Biochemist: The target is a retrotransposon gag domain-containing protein from pineapple, Ananas comosus, possibly just one domain of it, and the binder is a 67-residue minibinder.

Target: MEAWLSAMEALFEDIYTLEKDKVRLAAHCLEGPARSWWTRVKSGRSLDPATMTWEAFREILLMEYFSESDKRKIKEDIRKLRQGSRTVREYEREFSHMVNCVPGLVHGDRDRAEVFEHGLRPEIFKTVHAPRLKTYEEVLDRVLWIERGNAIAREERERDKDREKSKKQPAGGSAGQSSSKRPIRA

Starting binder: SKPPSEMTLNEIVDAILEMRRRGLLSEPEPGRRVPAEYLRALARIFRAMGDEELAEIFRILAERAEQ

In silico complex, binder last:
Amino acid sequence: MEAWLSAMEALFEDIYTLEKDKVRLAAHCLEGPARSWWTRVKSGRSLDPATMTWEAFREILLMEYFSESDKRKIKEDIRKLRQGSRTVREYEREFSHMVNCVPGLVHGDRDRAEVFEHGLRPEIFKTVHAPRLKTYEEVLDRVLWIERGNAIAREERERDKDREKSKKQPAGGSAGQSSSKRPIRA
Amino acid sequence: SKPPSEMTLNEIVDAILEMRRRGLLSEPEPGRRVPAEYLRALARIFRAMGDEELAEIFRILAERAEQ
């Protein structure tokens, strides 16, 4: 639904749709169950699309068209969302997209922050969860900082591992003093 | 692909949004506006649906796009 509304908003820009015409145009584009539902609501409430604002129409679709089972499915999908191999930025973009698509998916800024935290990689989650930060923005800022720190530490371990390989005993023979010799002999 | 005169409403909408995605539509460049044939097709569709007000709006927009 949110993706469809965004597509209609883009269309309005492309064909210069005046505010007074937006709702009527969009209503003609509805299909299937959404079209049937809108027809019932419009008739039952005596709504006039010609005098209705786009924002009012958008609000009715977002708040009233979704059933409880549809909302429950989307809530399940967001709980399955995991950072995985994504950067924090990539994960945040997908998370925020889902939250923005369903009004009431999260119950305030604190709940949004908690749901976001639980999808993070475990090493980041355990660090950011302990301070019990109050806002989504605070959590996001902290998580980005932790990600940078973890990347630096990983680079140090890789440099240390490479340095350790370079220190492999060239004493495997006097000719083995070649510092570039690989750890080919175990 | 088929001409706009053979497209359904949502096919026309999808085609316009695809043009936008490809960067073929740009304000205020006149040569990058929705082609008039798509606007005329919208006018014919809305007239067939009985929405004479939208039909007239898109007829006028099509005439302006041809200027």
């Amino acid at each position: 639904m949110e993706a469809w509304l965004s597509a209609m908003e883009a269309l309005f820009e492309d064909i210069y749709t005046l505010e007074k015409d937006k709702v009527r145009l969009a209503a003609h584009c509805l299909e299937g169950p959404a079209r049937s539902w809108w027809t019932r609501v419009k008739s039952g409430r005596s709504l006039d699309p010609a005098t209705m604002t786009w924002e009012a129409f958008r609000e009715i679709l977002l708040m009233e068209y979704f059933s409880e089972s549809d909302k429950r499915k989307i809530k399940e999908d967001i709980r399955k969302l995991r950072q995985g191999s994504r950067t924090v930025r990539e994960y945040e973009r997908e998370f925020s997209h889902m939250v923005n698509c369903v009004p009431g998916l999260v119950h305030g800024d604190r709940d949004r922050a908690e749901v976001f935290e639980h999808g993070l990689r475990p090493e980041i989650f355990k660090t950011v969860h302990a301070p019990r930060l109050k806002t989504y923005e605070e959590v996001l800022d902290r998580v980005l900082w932790i990600e940078r720190g973890n990347a630096i530490a990983r680079e140090e371990r890789e440099r240390d591992k490479d340095r350790e390989k370079s220190k492999k005993q060239p004493a495997g023979g006097s000719a083995g003093q070649s510092s570039s010799k690989r750890p080919i002999r175990a | 692909s088929k001409p706009p005169s053979e497209m359904t409403l949502n096919e026309i909408v999808d085609a316009i949004l695809e043009m936008r995605r490809r960067g073929l539509l740009s304000e205020p460049e006149p040569g990058r506006r929705v082609p008039a044939e798509y606007l005329r097709a919208l006018a014919r569709i809305f007239r067939a649906m009985g929405d004479e007000e939208l039909a007239e709006i898109f007829r006028i927009l099509a005439e302006r796009a041809e200027q």

Where is the site?

Structural biologist: It is a mostly helical surface running from target A7 to E31. Hydrophobic L11, I15 and L25 lie among charged residues such as E13, D14, K20 and R24. All the structures are predictions, and every effect on binding is judged from those models rather than measured. Each variant is compared with the parent, the best design up to that point.

Biochemist: What does E53D do in the binder's third helix?

Structural biologist: E53 forms salt bridges with target K20 and R24, though it lies near the like-charged D21. The variant scores below the parent. Aspartate only grazes R24 and makes neither bridge, so the charge probably needs glutamate's extra carbon to reach its partners.

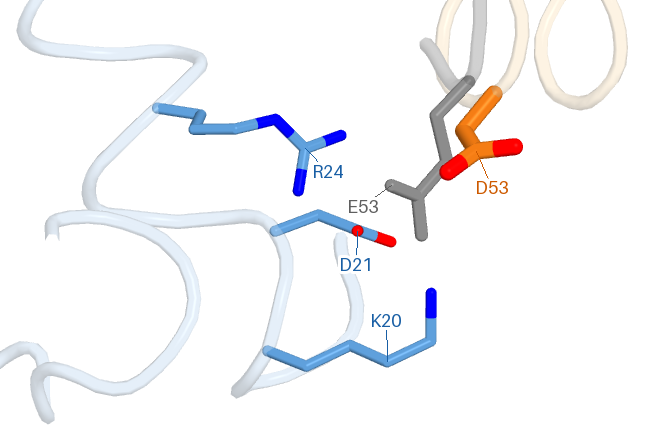
E53D beside target K20, D21 and R24, with the old side chain gray, the new one orange and target residues blue. Dashes in these pictures mark polar contacts in a single prediction; the discussion ignores those that don't recur across predictions.

Biochemist: And R20G, in the first helix?

Structural biologist: Binder R20 lies against target A10 and D14 and forms salt bridges with E13 and D14. Computed binding goes down. Glycine hardly reaches D14, and binder I16 loses that residue too, although binder F58 gains target L25. The likely cost is leaving the acidic pair without arginine's charge.

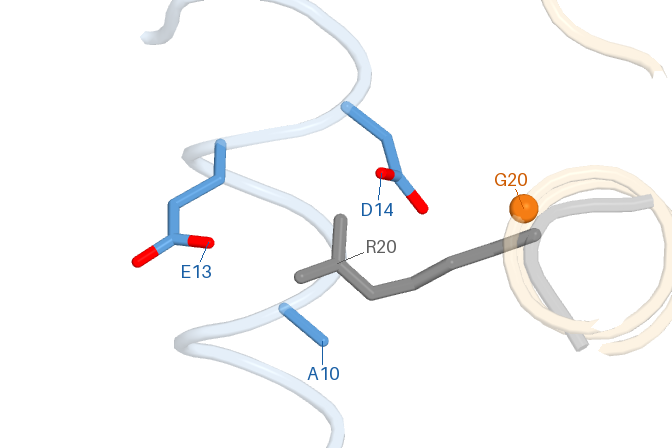
R20G with target A10, E13 and D14.

Biochemist: What about adding a carbon with V13I?

Structural biologist: V13, in the first helix, rests on target L11. The variant is a poorer predicted binder. Isoleucine keeps L11 and adds target C29, but binder I16 loses target D14 and I15. The extra bulk may nudge the helix out of its fit.

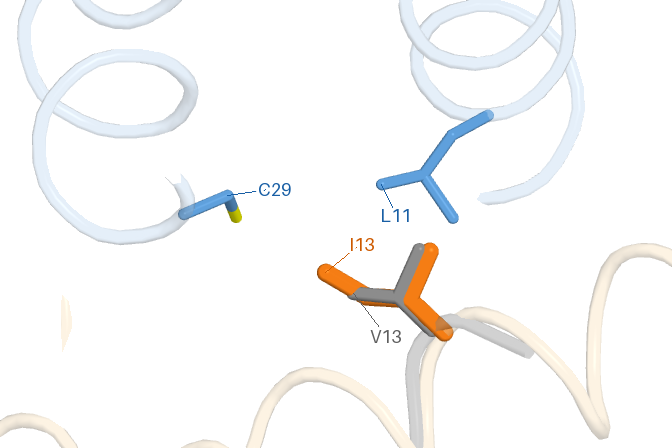
V13I with target L11 and C29.

Biochemist: How does I45R fare?

Structural biologist: I45, in the second helix, has no consistent contact with the target. The mutation is expected to enhance affinity, so it is carried forward in the new parent. Arginine makes no lasting contact either. Elsewhere, binder R20 gains a hydrogen bond to the target A10 backbone and binder F58 gains target L25, while binder I16 loses target D14. The effect seems indirect, and the contacts don't reveal its cause.

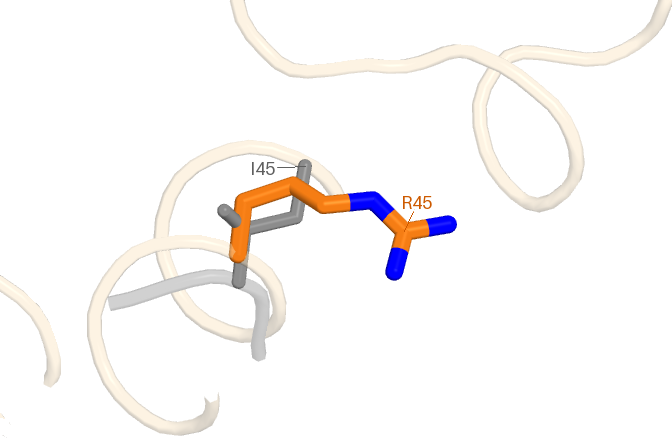
I45R, with no target residue near enough to draw.

Biochemist: What happens with F58R?

Structural biologist: F58, in the third helix, sits against target I15 and L25. Computed binding falls sharply. The complex cannot be modelled reliably, so there are no new contacts to trust. Presumably a charged, flexible side chain is a poor substitute for a ring on that hydrophobic patch.

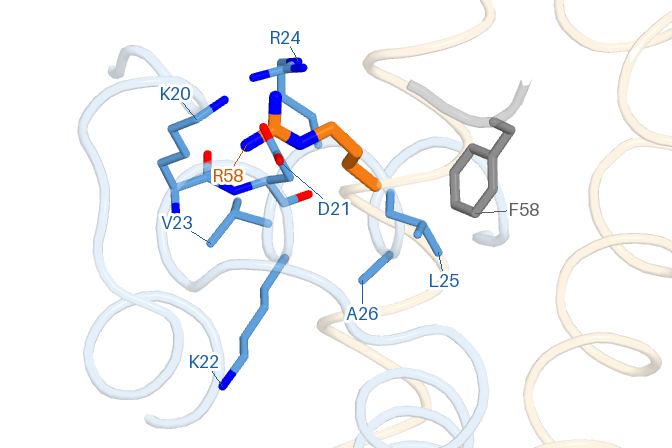
F58R, with the variant superimposed on the parent's pose, near target residues including D21, R24 and L25.

Biochemist: And serine at binder position 20, R20S?

Structural biologist: In this parent, R20 has its salt bridges to target E13 and D14, along with packing and the bond to A10's backbone. The variant scores below the parent. Serine offers only a hydrogen bond to D14, and binder F46 loses target L25. A short neutral group apparently cannot replace arginine's reach and charge.

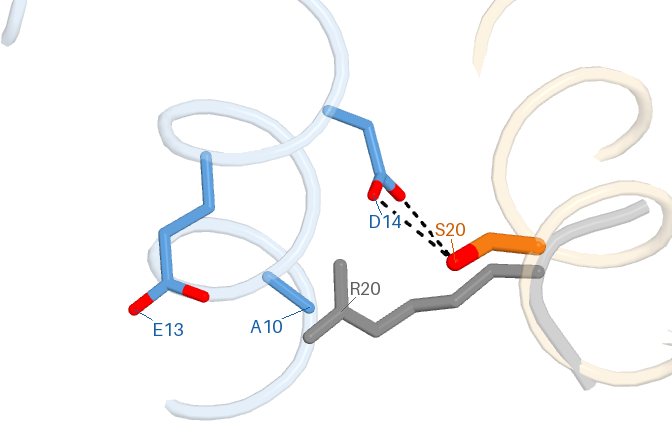
R20S with target A10, E13 and D14.

Biochemist: What does D51E change?

Structural biologist: D51, in the loop before the third helix, makes a salt bridge with target R24 and a hydrogen bond with H28. The mutation is predicted to weaken binding. Glutamate keeps both and also leans on H28, but binder L54 loses target L25. Accommodating the longer side chain may disturb that neighbouring hydrophobic contact.

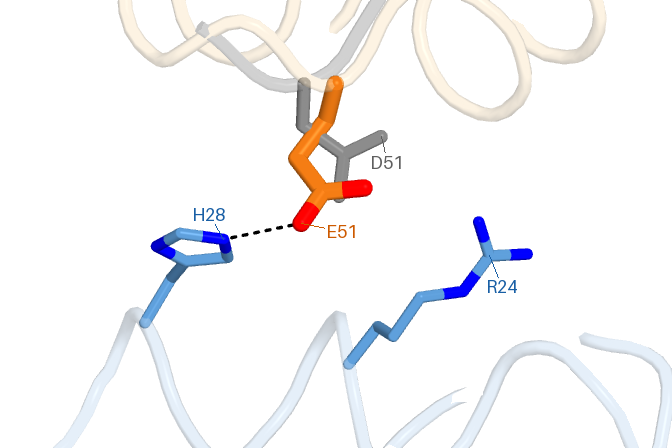
D51E with target R24 and H28.

Biochemist: How about an amide at binder position 53, E53N?

Structural biologist: E53 still pairs with target K20 and R24, close to D21. The variant is a poorer predicted binder. Asparagine merely brushes all three, and binder R20 loses its bond to the target A10 backbone. Removing any repulsion from D21 seems not to repay the lost bridges. Like aspartate, asparagine is probably too short, and it lacks the charge as well.

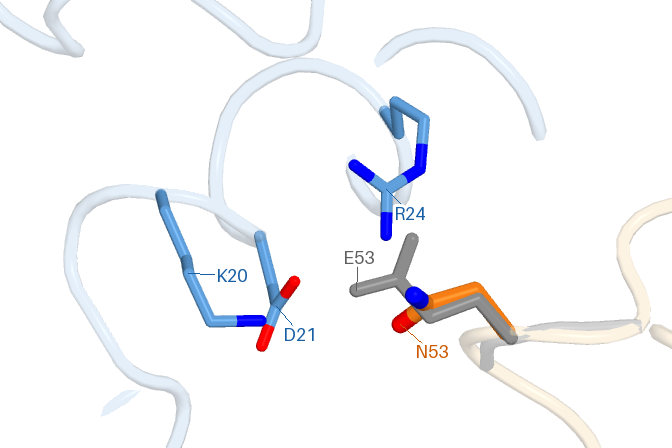
E53N with target K20, D21 and R24.

Biochemist: What comes of N10H?

Structural biologist: N10, early in the first helix, nestles against target C29 and E31, hydrogen bonding to E31 and to the C29 backbone. Computed binding goes down. Histidine retains the E31 interactions but loses C29, and binder R20's bond to target A10 goes too. The compact amide seems better shaped to serve both partners.

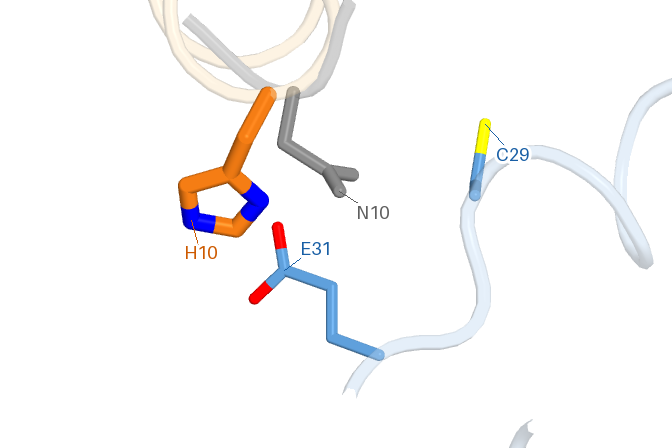
N10H with target C29 and E31.

Biochemist: And R20M, which keeps a long side chain?

Structural biologist: R20 combines packing against target A10 and D14 with salt bridges and a backbone hydrogen bond. The mutation is expected to reduce affinity greatly. Methionine preserves the packing but none of the polar interactions, and binder L25 loses target D14. All three replacements point to the charged tip as important. Methionine may be especially costly because it covers an acid without giving it a partner.

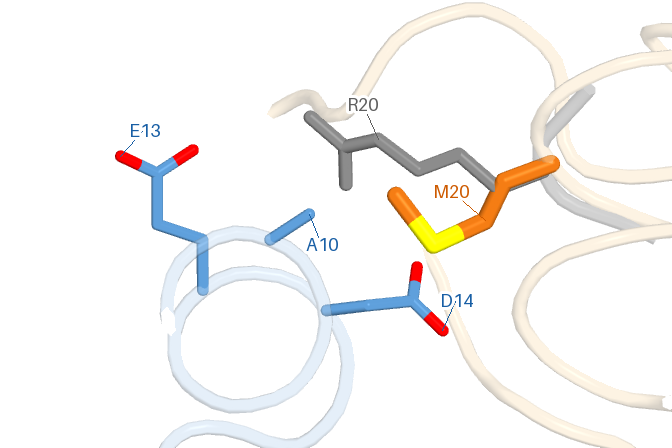
R20M with target A10, E13 and D14.

Biochemist: What is the effect of L9Y?

Structural biologist: L9, near the start of the first helix, fits against target H28 and C29. The variant scores far below the parent. Its placement on the target is too uncertain to read contacts from. The larger, rigid ring may simply not fit where leucine does.

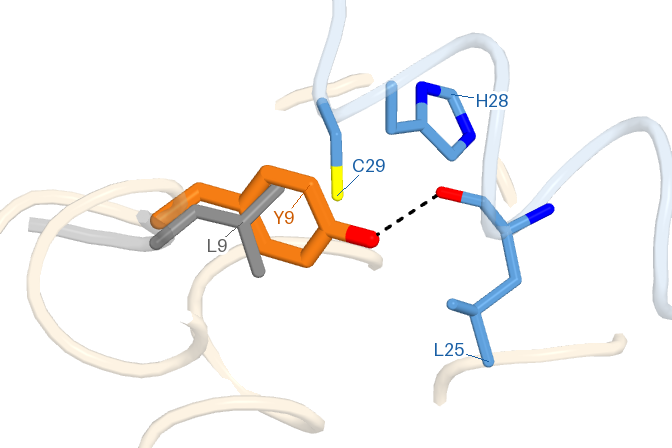
L9Y with target L25, H28 and C29.

Biochemist: What about P30V, in the loop after the first helix?

Structural biologist: In the parent, binder P30 touches target Y16. Computed binding is essentially unchanged, and the parent stays. Valine makes no persistent target contact, which suggests that the proline's contact contributes little.

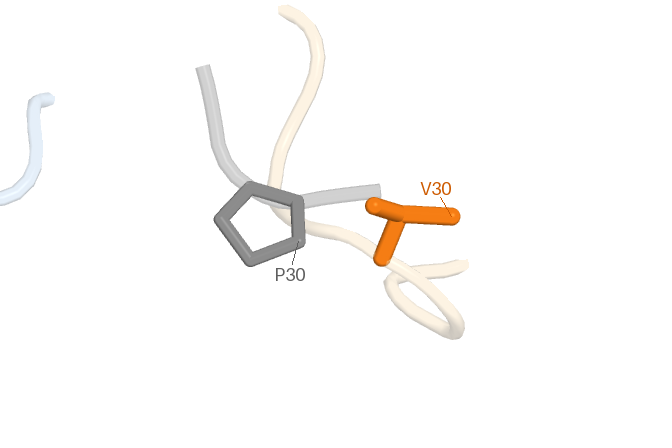
P30V, with the parent superimposed on the new pose and no target residue near enough to draw.

Biochemist: And an aromatic there, P30Y?

Structural biologist: This replaces the same proline against target Y16. The variant scores about level with the parent and is not kept. Tyrosine finds no regular partner on the target either, so this loop position looks peripheral and tolerant.

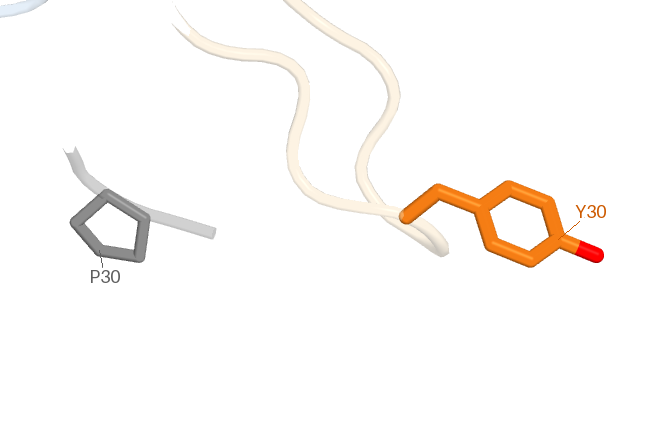
P30Y, with the parent overlaid on the new pose and no target residue within drawing range.

Biochemist: How does the flexible side chain of V13M do?

Structural biologist: Binder V13 contacts just target L11. The mutation is predicted to weaken binding. Methionine reaches target L11, I15, L25 and C29, yet binder L17 loses its contact with target A10, and binder R20 its hydrogen bond there. As with isoleucine, a larger residue gains contacts while its neighbours lose theirs, suggesting that valine's size lets the helix seat well.

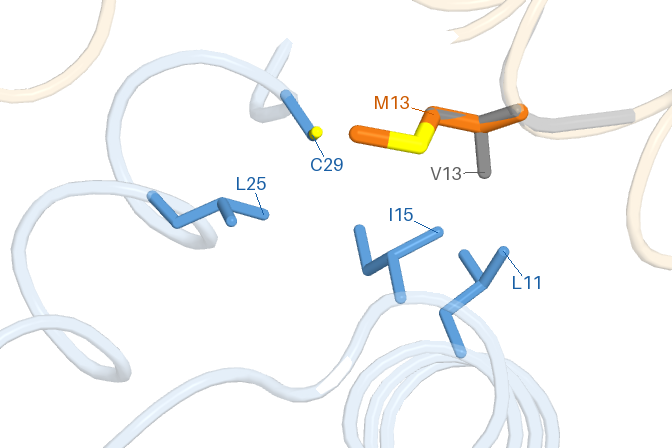
V13M with target L11, I15, L25 and C29.

Biochemist: What does a positive charge do in N10R?

Structural biologist: Binder N10 bonds to both target E31 and the C29 backbone. The variant is expected to reduce affinity. Arginine lies along E31 and forms a salt bridge with it, and binder I16 regains target D14, but C29 is lost. Histidine gives up C29 too, so that backbone bond and close fit probably matter more than an added charge pair.

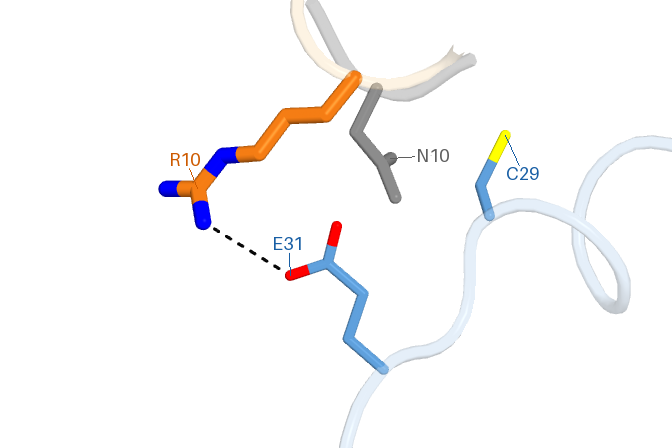
N10R with target C29 and E31.

Biochemist: What about L39M?

Structural biologist: L39, in the second helix, only skims target I15. Computed binding holds about steady, so the parent is retained. Methionine makes fuller contact with I15, but any benefit may be offset by the cost of ordering a more flexible side chain.

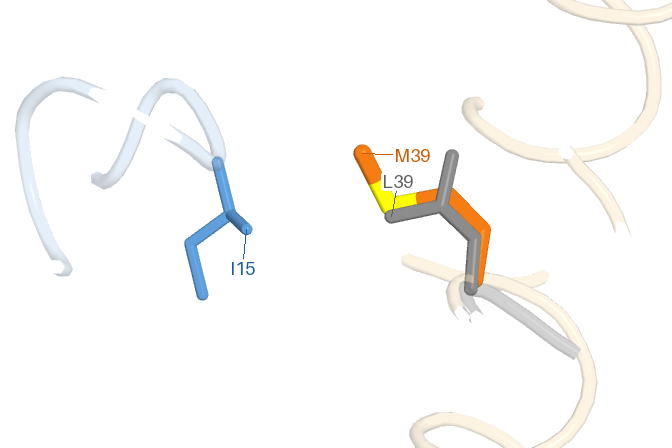
L39M with target I15.

Biochemist: And adding a hydroxyl with F58Y?

Structural biologist: Binder F58 covers target I15 and L25. The variant is a better predicted binder and becomes the parent. Tyrosine keeps both contacts and adds hydrogen bonds to target T17 and the I15 backbone. Unlike arginine, it preserves the ring, and the gain probably comes from a hydroxyl that finds polar partners at the edge of the patch.

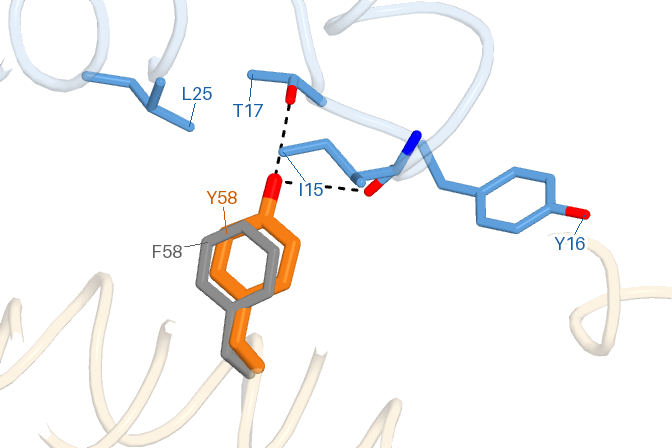
F58Y with target I15, Y16, T17 and L25.

Biochemist: Which design comes out best overall?

Structural biologist: The one carrying I45R and F58Y. It scores far above the starting binder, and its interface is modelled with confidence.

Final binder: SKPPSEMTLNEIVDAILEMRRRGLLSEPEPGRRVPAEYLRALARRFRAMGDEELAEIYRILAERAEQ

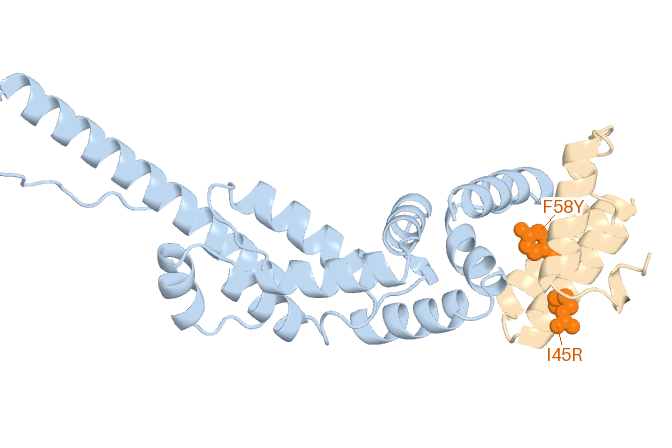
The final complex, with the target pale blue, the binder pale orange and the side chains that differ from the start as orange spheres.

Biochemist: So what does this target want from a binder?

Structural biologist: The predictions favor a closely fitted hydrophobic centre with polar partners around it. Binder V13, I16 and L17 cover target L11, while binder F46, L54 and Y58 gather on target L25, though of these only positions 13 and 58 are varied here. Position 13 suits a small valine, position 9 a leucine against target H28 and C29, and position 58 an aromatic ring, preferably tyrosine, bonding to target T17 and the I15 backbone.

Around that centre, the models favor arginine at binder position 20 for target E13 and D14, and asparagine at 10 for target E31 and the C29 backbone. The two acids need different lengths: aspartate at 51 for target R24 and H28, and glutamate at 53 for target K20 and R24. Arginine is preferred to isoleucine at 45 without directly engaging the target, while 30 and 39 tolerate the replacements tried.

The predictions argue against removing the charge at 20, shortening 53, replacing the ring at 58 with a charge, or enlarging 9, 10, 13 or 51. An extra contact can be a poor trade when it costs a backbone hydrogen bond or a neighbour's packing.